Swaps in an antibody Fv modelled against a Synechococcales S4 domain protein

The binder covered a helical stretch and the neighbouring loops and strands of an RNA-binding S4 domain-containing protein from Synechococcales, a surface mixing acidic, basic and nonpolar side chains. All structures and binding effects here were computed, and none was measured.

Target sequence: MAVRFELRPVAELALPAPRPQRDLHTVEASQRLDAVASAGFGLSRNRMATLIREGAVRINWKVVTSPSRELAVGERVQLEGRGELRVEGVSETKRGCWRIHLIRS

Starting Fv, heavy chain (HC) and light chain (LC): VH: EVQLVESGGGLVQPGGSLRLSCAASGFTVSDTRMHWVRQAPGKGLEWVASILTLIDLTSYADSVKGRFTISADTSKNTAYLQMNSLRAEDTAVYYCARHPTGSDGDYSLFYFHYWGQGTLVTVSS VL: DIQMTQSPSSLSASVGDRVTITCRASQSVDDEYFAWYQQKPGKAPKLLIYSASKLQSGVPSRFSGSRSGTDFTLTISSLQPEDFATYYCQQSFSGSSITFGQGTKVELK

Predicted structure:
């Protein structure tokens, strides 16, 4: 399949509506993939870094193996077998951290 | 360094079962993907199964789905391939395999740099 | 499933010859999911080229890989005695659909 995840037509095929999405709001010291995905998927940062290096994580359906890759608004992060995060919003806090709005599906 | 040693191959009748082992050293099996690849005598390579133990993610070739189960035992640093309902076409040398590490140049997640010596499974009456 | 078709199935060549092996994918495969392997009788395969064109550590520079559309090519610019072997292409989309070509045997003429 040229499109790497096939949920488009199959996800809508027999179901009345898309799966529910959950909002998550988190504050992280950085916008690094390992930090944000750790928070979004509920895994330790060390485990998330290992999963990233092992090719289990995609950004916009493209494999990314760098835990330090910074995320931007609009990007989608897929964890193989665990679903997707979408970065809805990013803003800097007064103390130099990052407030991040994620949609988990 | 990184070493993979397969064992458990042998002669088995059709419909029978075998469990193959892949003893690993130089890394922890739970921190990486582990793969089984087979090669029938005189034939090419065929991927069989993969596991990423960290999140219990397994995948299988269609030819073995429902008959083979890949697993890992972290306490023994060993991956396994349980093969049930064996058929003549399952006759092959079975290799366990792993992708390159960063110490081998560019890190590559989709390519098999480390291979064991292989273990022969013969399914015959 | 993505089918990988190699050509030729076998070839005979002399030391010093330029050898070209082609692997055609049945659909588009991004470079980062494509590799070439070398295998000698009685041995496990050895990774030669990853990401379609990058040489694995320790692989001589006479080996090169390229891609045009769905056709991937392995080239040995000047064949050496140790290069007589069987060569396989591979695609692996995120580890869930891994397929190999049927192999190309390179024999001494």
């Amino acid at each position: 399949m040229a499109v790497r995840f096939e949920l488009r037509p199959v996800a809508e095929l027999a179901l009345p509506a898309p799966r529910p999405q959950r909002d998550l709001h988190t504050v992280e010291a950085s916008q690094r993939l390992d930090a944000v995905a750790s928070a979004g998927f509920g895994l330790s940062r060390n485990r998330m870094a290992t999963l990233i290096r092992e090719g289990a994580v995609r950004i916009n359906w493209k494999v990314v193996t760098s835990p330090s890759r910074e995320l931007a608004v609009g990007e989608r992060v897929q964890l193989e077998g665990r679903g997707e995060l979408r970065v809805e919003g990013v803003s800097e806090t007064k103390r130099g951290c990052w407030r991040i709005h994620l949609i988990r599906s | 360094e990184v070493q993979l040693v397969e064992s458990g191959g042998g002669l088995v009748q059709p419909g029978g079962s075998l469990r193959l082992s892949c003893a690993a050293s130089g890394f922890t099996v739970s921190d990486t993907r582990m793969h089984w690849v087979r090669q029938a005598p005189g034939k090419g390579l065929e991927w069989v199964a993969s596991i990423l133990t960290l999140i219990d993610l397994t995948s299988y070739a269609d030819s073995v789905k429902g008959r083979f189960t890949i697993s890992a035992d972290t306490s023994k640093n060993t991956a396994y391939l349980q093969m049930n309902s064996l058929r003549a076409e399952d006759t092959a040398v079975y290799y366990c395999a792993r992708h390159p590490t960063g110490s081998d140049g560019d890190y590559s997640l989709f390519y098999f740099h480390y291979w064991g010596q292989g273990t022969l499974v013969t399914v015959s009456s | 499933d993505i089918q990988m078709t190699q050509s030729p199935s076998s070839l005979s060549a002399s030391v010093g010859d330029r050898v070209t092996i082609t692997c055609r994918a049945s659909q588009s495969v991004d470079d980062e999911y494509f590799a070439w392997y070398q295998q000698k009788p009685g041995k496990a395969p050895k990774l030669l080229i990853y990401s379609a064109s990058k040489l694995q550590s320790g692989v001589p520079s006479r080996f090169s890989g390229s891609r045009s559309g769905t056709d991937f090519t392995l080239t040995i610019s000047s064949l050496q005695p140790e290069d007589f072997a069987t060569y396989y292409c591979q695609q692996s989309f995120s580890g869930s659909s891994i397929t190999f070509g049927q192999g190309t045997k390179v024999e001494l003429k």

Numbering runs sequentially along each chain, and residues without an HC or LC label belong to the target. Initially, HC CDR-H2 lay against Arg47, Thr50, Leu51, Glu80 and Arg82. CDR-H1 and CDR-H3 met at Glu54, with CDR-H3 continuing towards Thr65, while the LC reached Arg58, Lys62 and Val63. Each mutant was made from, and compared with, the best design so far, called the working design.

(1) HC p.Leu54Phe/p.Phe110Asp was predicted to impair binding severely, and no reliable complex emerged. HC Leu54 in CDR-H2 had rested on helical Arg47, Thr50 and Leu51, while HC Phe110 in CDR-H3 had only grazed Val63. A rigid ring may have fitted the helix poorly, or the new charge may have disturbed CDR-H3.

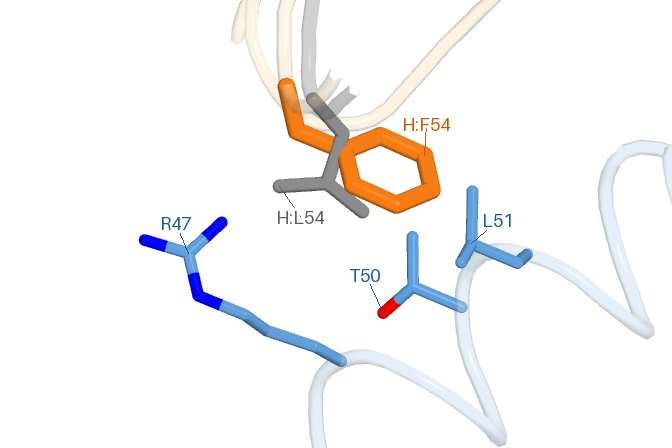
HC p.Leu54Phe overlaid on the earlier pose beside Arg47, Thr50 and Leu51, with the old side chain gray, the new one orange and target residues blue. Dashes in these pictures mark polar contacts in a single prediction; the description keeps to bonds found in a majority of the models.

(2) HC p.Asp31Leu/p.Leu57Ile was predicted to be harmless, with no clear gain. HC Leu31 in CDR-H1 packed on Thr50, which aspartate had merely brushed, and HC Ile57 in CDR-H2 kept the contact with Glu80. HC Arg98 gained a salt bridge to Glu54, but HC Arg33, His99 and Tyr107 lost contacts around Arg53 and Glu54, perhaps cancelling the benefit. The working design was unchanged.

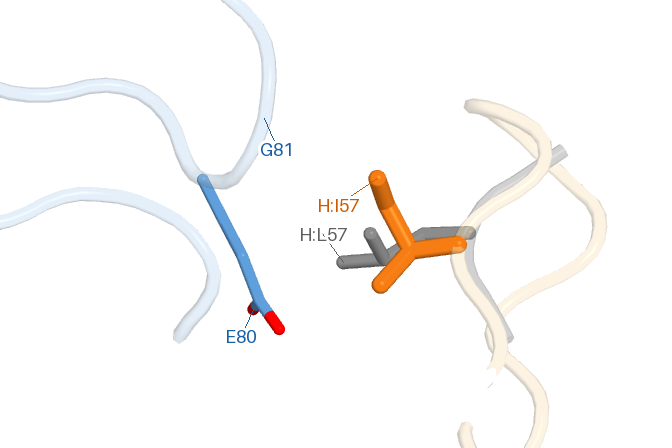
HC p.Leu57Ile beside Glu80 and Gly81.

(3) For HC p.Arg33Lys/p.Leu57Ile, the prediction was strongly harmful. HC Arg33 in CDR-H1 had hydrogen-bonded to Glu54 and formed a salt bridge with Glu80; the mutant could not be placed with confidence. Since HC Ile57 had been tolerated in mutant 2, lysine was the likelier cause. It keeps the charge but lacks arginine's broad, multi-donor guanidinium group.

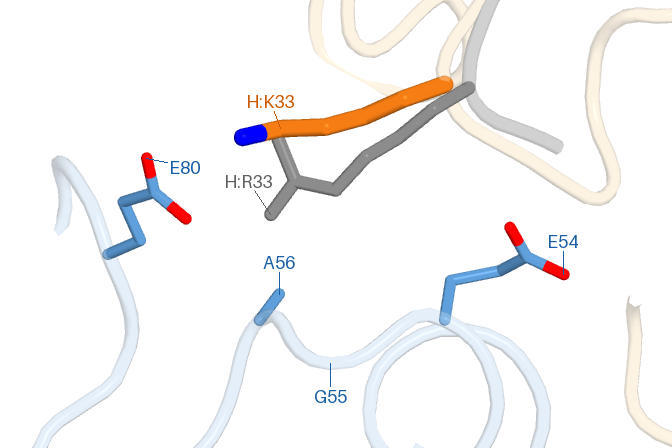
HC p.Arg33Lys overlaid on the earlier pose near Glu54 and Glu80.

(4) HC p.Arg33Val/p.Leu54Gln with LC p.Ser28Trp was predicted to be very harmful, leaving the binding mode unresolved. Valine could not replace the HC Arg33 salt bridge to Glu80, and glutamine put a polar amide where HC Leu54 had covered Leu51. LC Ser28 in CDR-L1 had made no stable contact. Either HC swap could explain the loss.

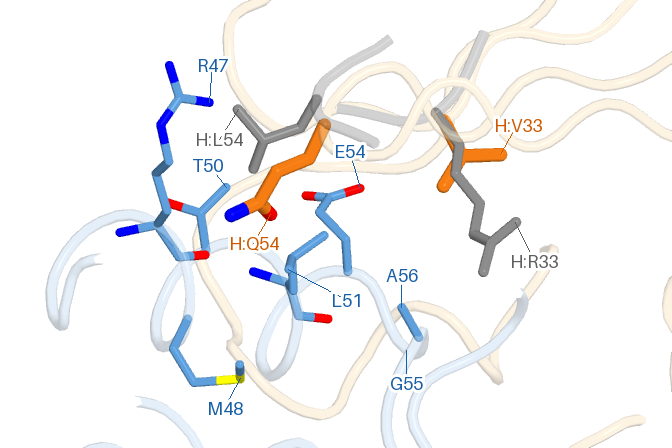
HC p.Arg33Val/p.Leu54Gln overlaid on the earlier pose near Arg47, Thr50, Leu51 and Glu54.

(5) Combining HC p.Arg33Lys/p.Leu52Pro with LC p.Val29Ile was predicted to impair binding greatly. No trustworthy pose was found. Besides the loss of arginine opposite Glu80, proline replaced a leucine that had packed on Leu51 and may have distorted the CDR-H2 backbone. LC Val29 had not engaged the target consistently.

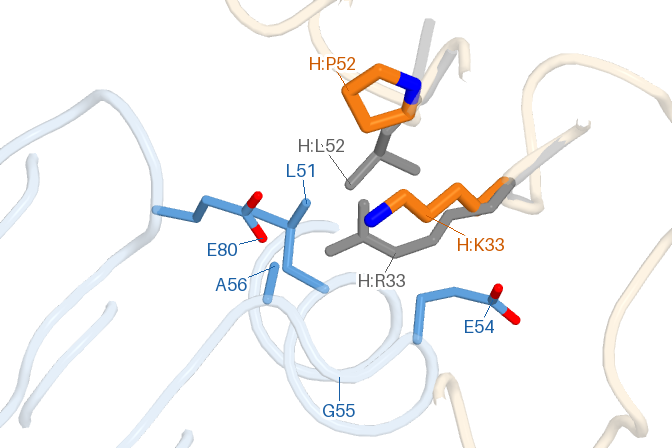
HC p.Arg33Lys/p.Leu52Pro overlaid on the earlier pose near Leu51, Glu54 and Glu80.

(6) HC p.Leu52Val/p.Leu109Trp was predicted to do considerable harm, and its placement was uncertain. HC Leu109 in CDR-H3 had fitted against Arg53, Glu54, Gly55 and Thr65, where the helix gives way to a loop. An indole may have been too bulky there, while the shorter HC Val52 may have fallen short of Leu51.

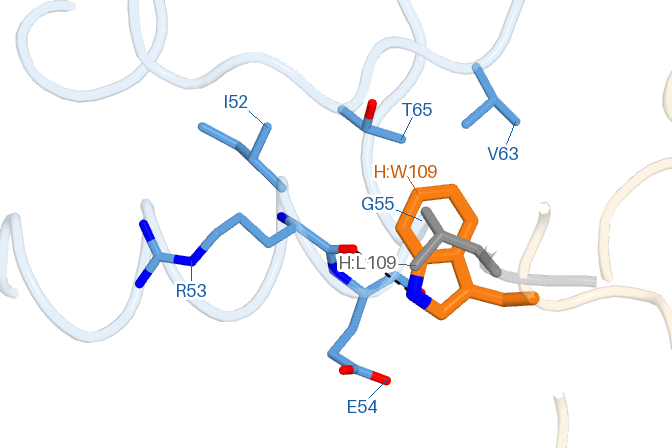
HC p.Leu109Trp among Arg53, Glu54, Gly55 and Thr65.

(7) Binding was predicted to be heavily impaired by HC p.Leu52Asp with LC p.Ser94Ile. Modelling settled on no credible complex. Aspartate brought a charge to the nonpolar contact with Leu51, and isoleucine removed the hydroxyl of LC Ser94, a CDR-L3 residue that had hydrogen-bonded to Arg58. Their effects could not be separated.

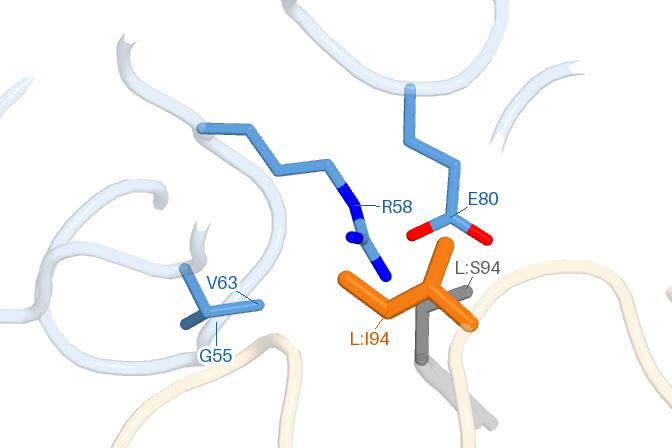
LC p.Ser94Ile overlaid on the earlier pose near Arg58 and Glu80.

(8) HC p.Arg33Ser/p.Leu57Tyr was predicted to be highly harmful, with no dependable pose. Serine lacks the length and charge with which HC Arg33 had paired with Glu80, and tyrosine may have crowded the same glutamate, on which HC Leu57 had packed.

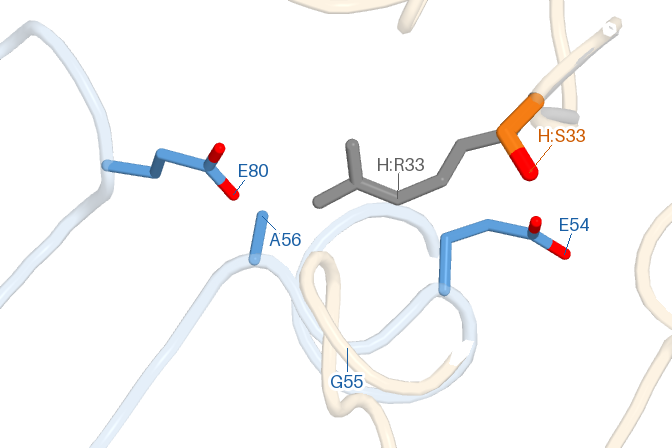
HC p.Arg33Ser overlaid on the earlier pose near Glu54 and Glu80.

(9) HC p.Asp104Gly/p.Leu109Val was predicted to improve binding. In CDR-H3, HC Asp104 had lacked a steady partner, whereas glycine lightly touched Thr65. HC Val109 packed only on Glu54, and HC Tyr107 exchanged packing on Arg53 for a hydrogen bond to the Val63 backbone. Smaller side chains may have let the loop settle more comfortably, although neither swap was tested alone. This mutant became the working design.

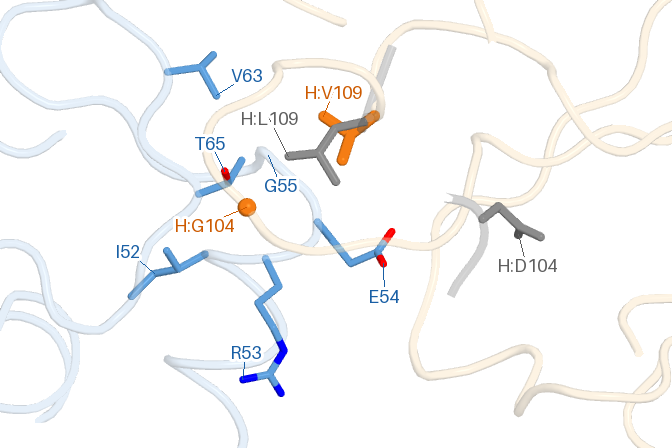
HC p.Asp104Gly/p.Leu109Val near Arg53, Glu54, Gly55 and Thr65.

(10) A large impairment of binding was predicted for HC p.Leu54Asp/p.Gly104Gln, which gave no convincing complex. HC Leu54 had packed along the helix and made a backbone hydrogen bond to Arg47. Aspartate might seem suited to that arginine, but would cover Thr50 and Leu51 poorly. Glutamine also returned bulk to HC position 104, near Thr65.

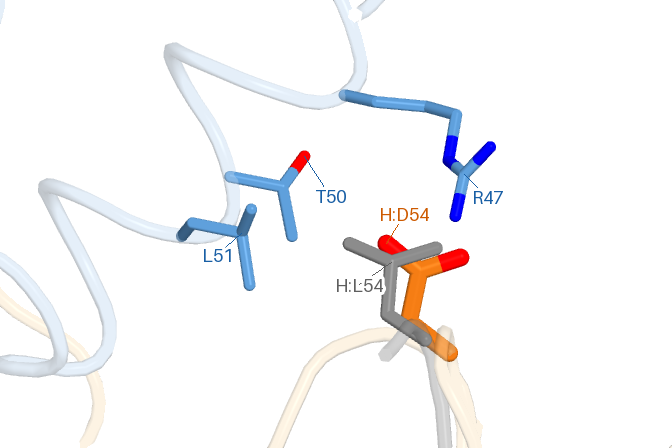
HC p.Leu54Asp overlaid on the earlier pose beside Arg47, Thr50 and Leu51.

(11) HC p.His99Pro/p.Gly104Asp/p.Val109Ser was predicted to be severely harmful, and its orientation remained undetermined. HC His99 in CDR-H3 had both hydrogen-bonded to Glu54 and packed on it, and proline cannot donate such a bond. Serine offered Glu54 less nonpolar surface than HC Val109, and HC Asp104 reversed an adopted swap. Several changes therefore bore on the same loop.

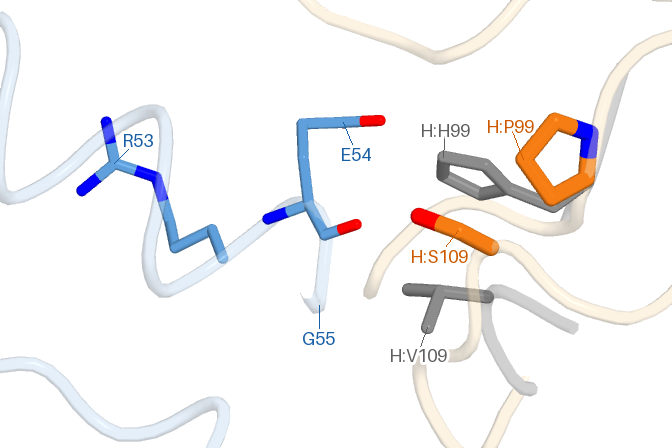
HC p.His99Pro/p.Val109Ser overlaid on the earlier pose near Arg53, Glu54 and Gly55.

(12) HC p.Arg33Lys/p.Leu54His/p.Ile55Val was predicted to impair binding sharply. The Fv moved to a different pose, in which HC Lys33 paired with Glu88 in place of Glu54 and Glu80. HC His54 had no lasting contact, and HC Val55 lay on Gly74, whereas isoleucine had packed on Leu51 and Arg82. These new contacts evidently did not compensate for those surrendered.

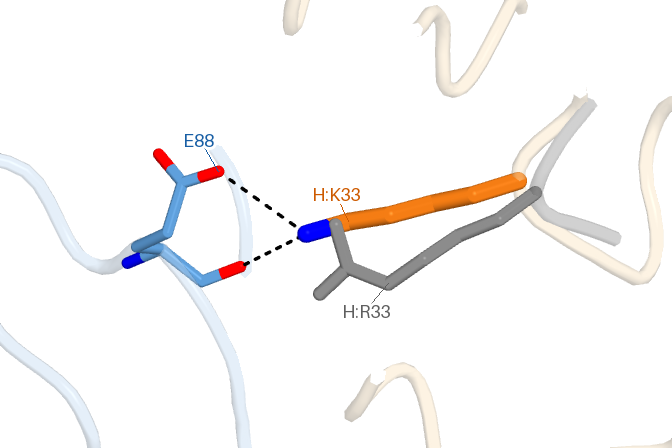
HC p.Arg33Lys beside Glu88, with the earlier binder overlaid on the new pose.

(13) With HC p.Arg33Trp/p.Leu54Ile and LC p.Asp30Trp, the predicted effect was very harmful, and no pose was well supported. The tryptophans removed the charges behind the salt bridges from HC Arg33 to Glu80 and from LC Asp30, in CDR-L1, to Lys62. Against that background, the milder swap to isoleucine on the Arg47–Leu51 patch could not be judged.

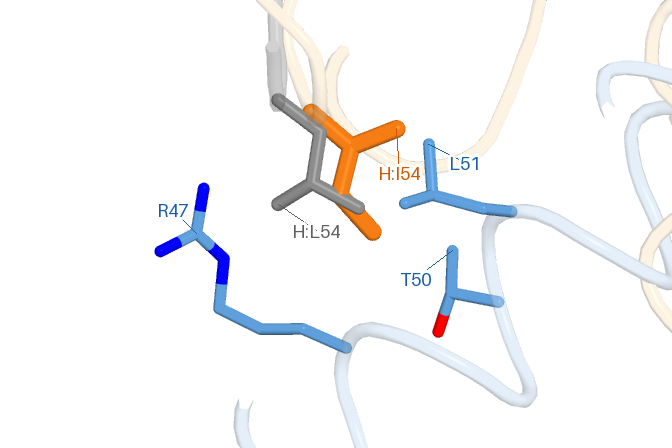
HC p.Leu54Ile overlaid on the earlier pose beside Arg47, Thr50 and Leu51.

(14) HC p.Gly105Ser/p.Asp106Asn was predicted to be harmless but no better. The backbone hydrogen bond from HC Gly105 to Thr65 gave way to a light touch, HC Asn106 lost the aspartate's marginal contact with Thr65, and HC Tyr107 no longer bonded to Val63. These contacts at the CDR-H3 tip thus appeared dispensable. The swaps were not retained.

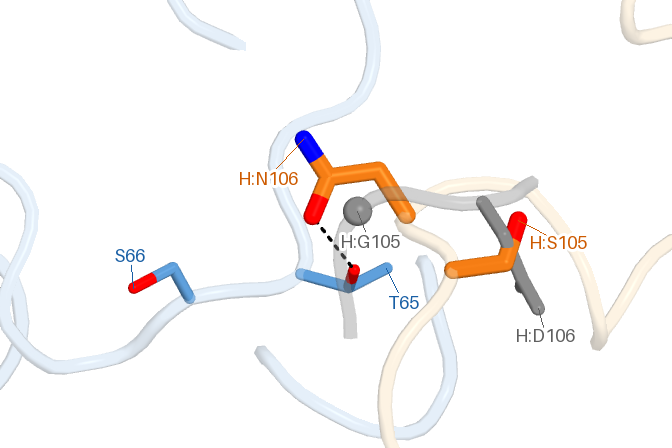
HC p.Gly105Ser/p.Asp106Asn near Thr65 and Ser66.

(15) HC p.Val109Leu with LC p.Ser94Arg was predicted to impair binding. The restored leucine reached Gly55 as well as Glu54. LC Arg94 skimmed Arg58 and Trp61, where serine had skimmed Arg58 and Glu80. Also lost were HC His99 packing on Glu54, the HC Tyr107 bond to Val63 and the LC Asp30 salt bridge to Lys62. Repulsion from Arg58 or the larger leucine may have shifted the fit.

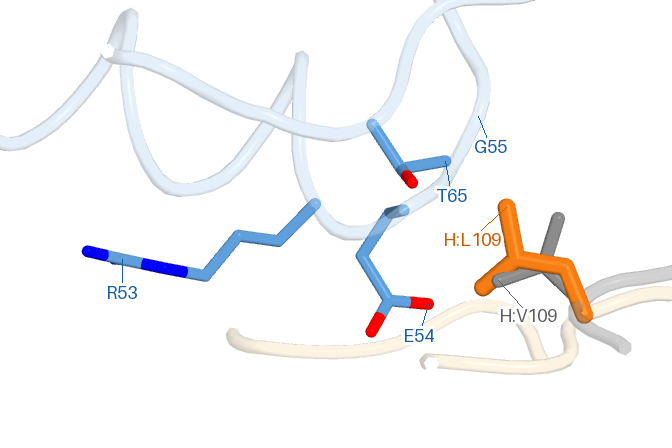
HC p.Val109Leu near Arg53, Glu54, Gly55 and Thr65.

(16) HC p.Asp31Glu/p.Leu57Val with LC p.Ile98Ala was predicted to be helpful. The swapped sites offered little explanation: HC Glu31 still only brushed Thr50 and Glu54, HC Val57 still packed on Glu80, and LC position 98 in CDR-L3 remained without a steady contact. Elsewhere, HC Arg98 gained a salt bridge to Glu54 and HC Val109 extended onto Gly55 and Thr65, suggesting a subtle reseating. HC Arg33 lost its bond to the Glu54 backbone, HC Tyr107 its bond to Val63, and LC Asp30 its bridge to Lys62. All three swaps entered the working design.

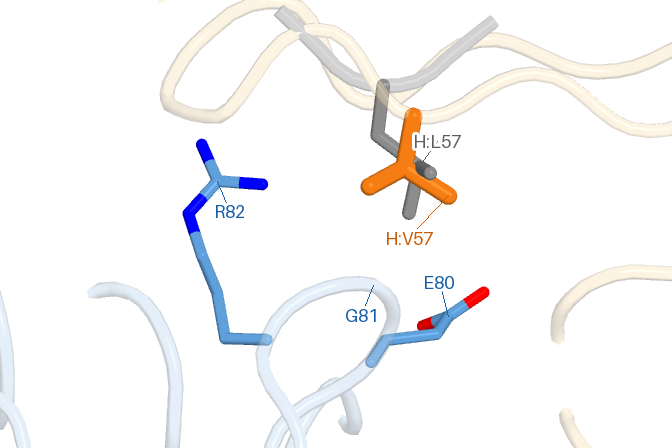
HC p.Leu57Val beside Glu80, Gly81 and Arg82.

(17) HC p.Leu54Trp with LC p.Glu32Asn was predicted to be strongly harmful, and the complex could not be modelled reliably. LC Glu32 in CDR-L1 had by then only a faint contact with Lys62. Suspicion therefore fell mainly on tryptophan, which may not have matched the fit of HC Leu54 against Arg47, Thr50 and Leu51.

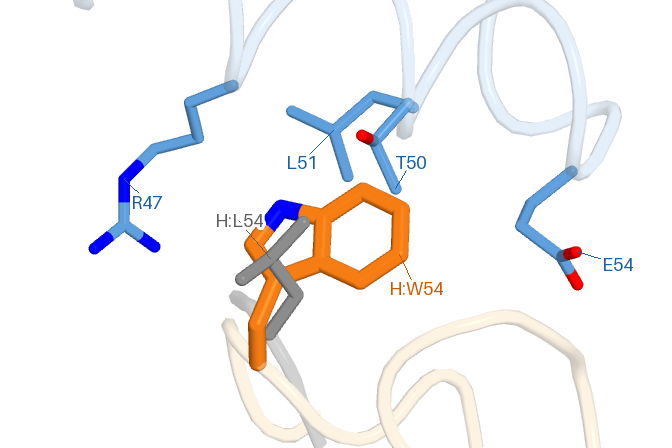
HC p.Leu54Trp overlaid on the earlier pose beside Arg47, Thr50, Leu51 and Glu54.

(18) Predicted binding was greatly impaired by HC p.Glu31Asn/p.Ile55Glu/p.Val109Tyr. No secure pose resulted. HC Glu31 had been peripheral, but HC Ile55 had packed on Leu51 and Arg82, with a backbone hydrogen bond to the latter. Glutamate may have spoiled that packing despite the nearby positive charge, and tyrosine may have overfilled the space HC Val109 occupied against Glu54, Gly55 and Thr65.

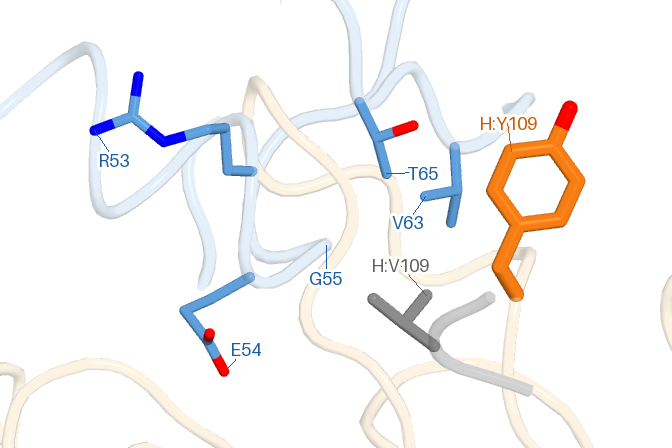
HC p.Val109Tyr overlaid on the earlier pose near Glu54, Gly55 and Thr65.

The best design overall was mutant 16, carrying HC p.Asp31Glu/p.Leu57Val/p.Asp104Gly/p.Leu109Val and LC p.Ile98Ala. It was predicted to bind far better than the starting Fv, although confidence in its interface was only moderate.

Final sequence: VH: EVQLVESGGGLVQPGGSLRLSCAASGFTVSETRMHWVRQAPGKGLEWVASILTLIDVTSYADSVKGRFTISADTSKNTAYLQMNSLRAEDTAVYYCARHPTGSGGDYSVFYFHYWGQGTLVTVSS VL: DIQMTQSPSSLSASVGDRVTITCRASQSVDDEYFAWYQQKPGKAPKLLIYSASKLQSGVPSRFSGSRSGTDFTLTISSLQPEDFATYYCQQSFSGSSATFGQGTKVELK

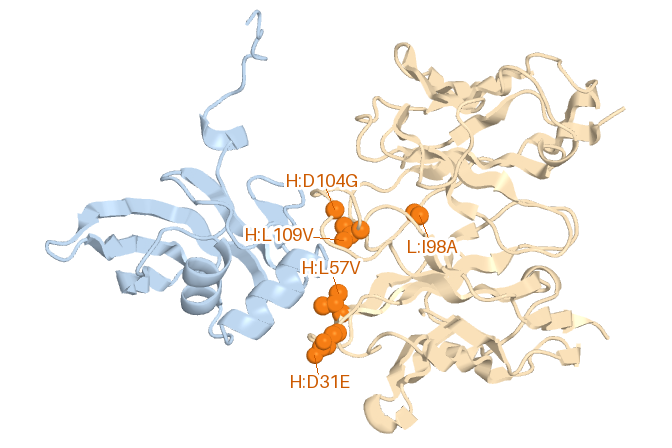
The final complex, with the target pale blue, the binder pale orange and side chains that differ from the start shown as orange spheres.

The predictions favored an HC-dominated interface centred on Glu54, with hydrogen bonds from HC Thr32, the HC Arg33 backbone and HC His99, and a salt bridge from HC Arg98. They favored arginine at HC position 33 opposite Glu80, since every mutant replacing it, even with lysine, fared much worse. The surface formed by Arg47, Thr50, Leu51 and Arg82 appeared to want aliphatic side chains, namely HC Leu54 and Ile55, with HC Leu52 kept alongside. Compact nonpolar residues suited HC position 57 against Glu80 and HC position 109 against Glu54, Gly55 and Thr65, while HC Phe110 covered Val63. HC position 31 and the CDR-H3 tip allowed more variation, and the LC salt bridges to Lys62 appeared expendable.

The predictions argued against aromatic or polar residues at HC position 54, acidic residues on the Leu51 patch, large rings at HC position 109, and proline at HC positions 52 and 99. Because every mutant combined swaps, these preferences remained inferences from recurring patterns and general chemistry.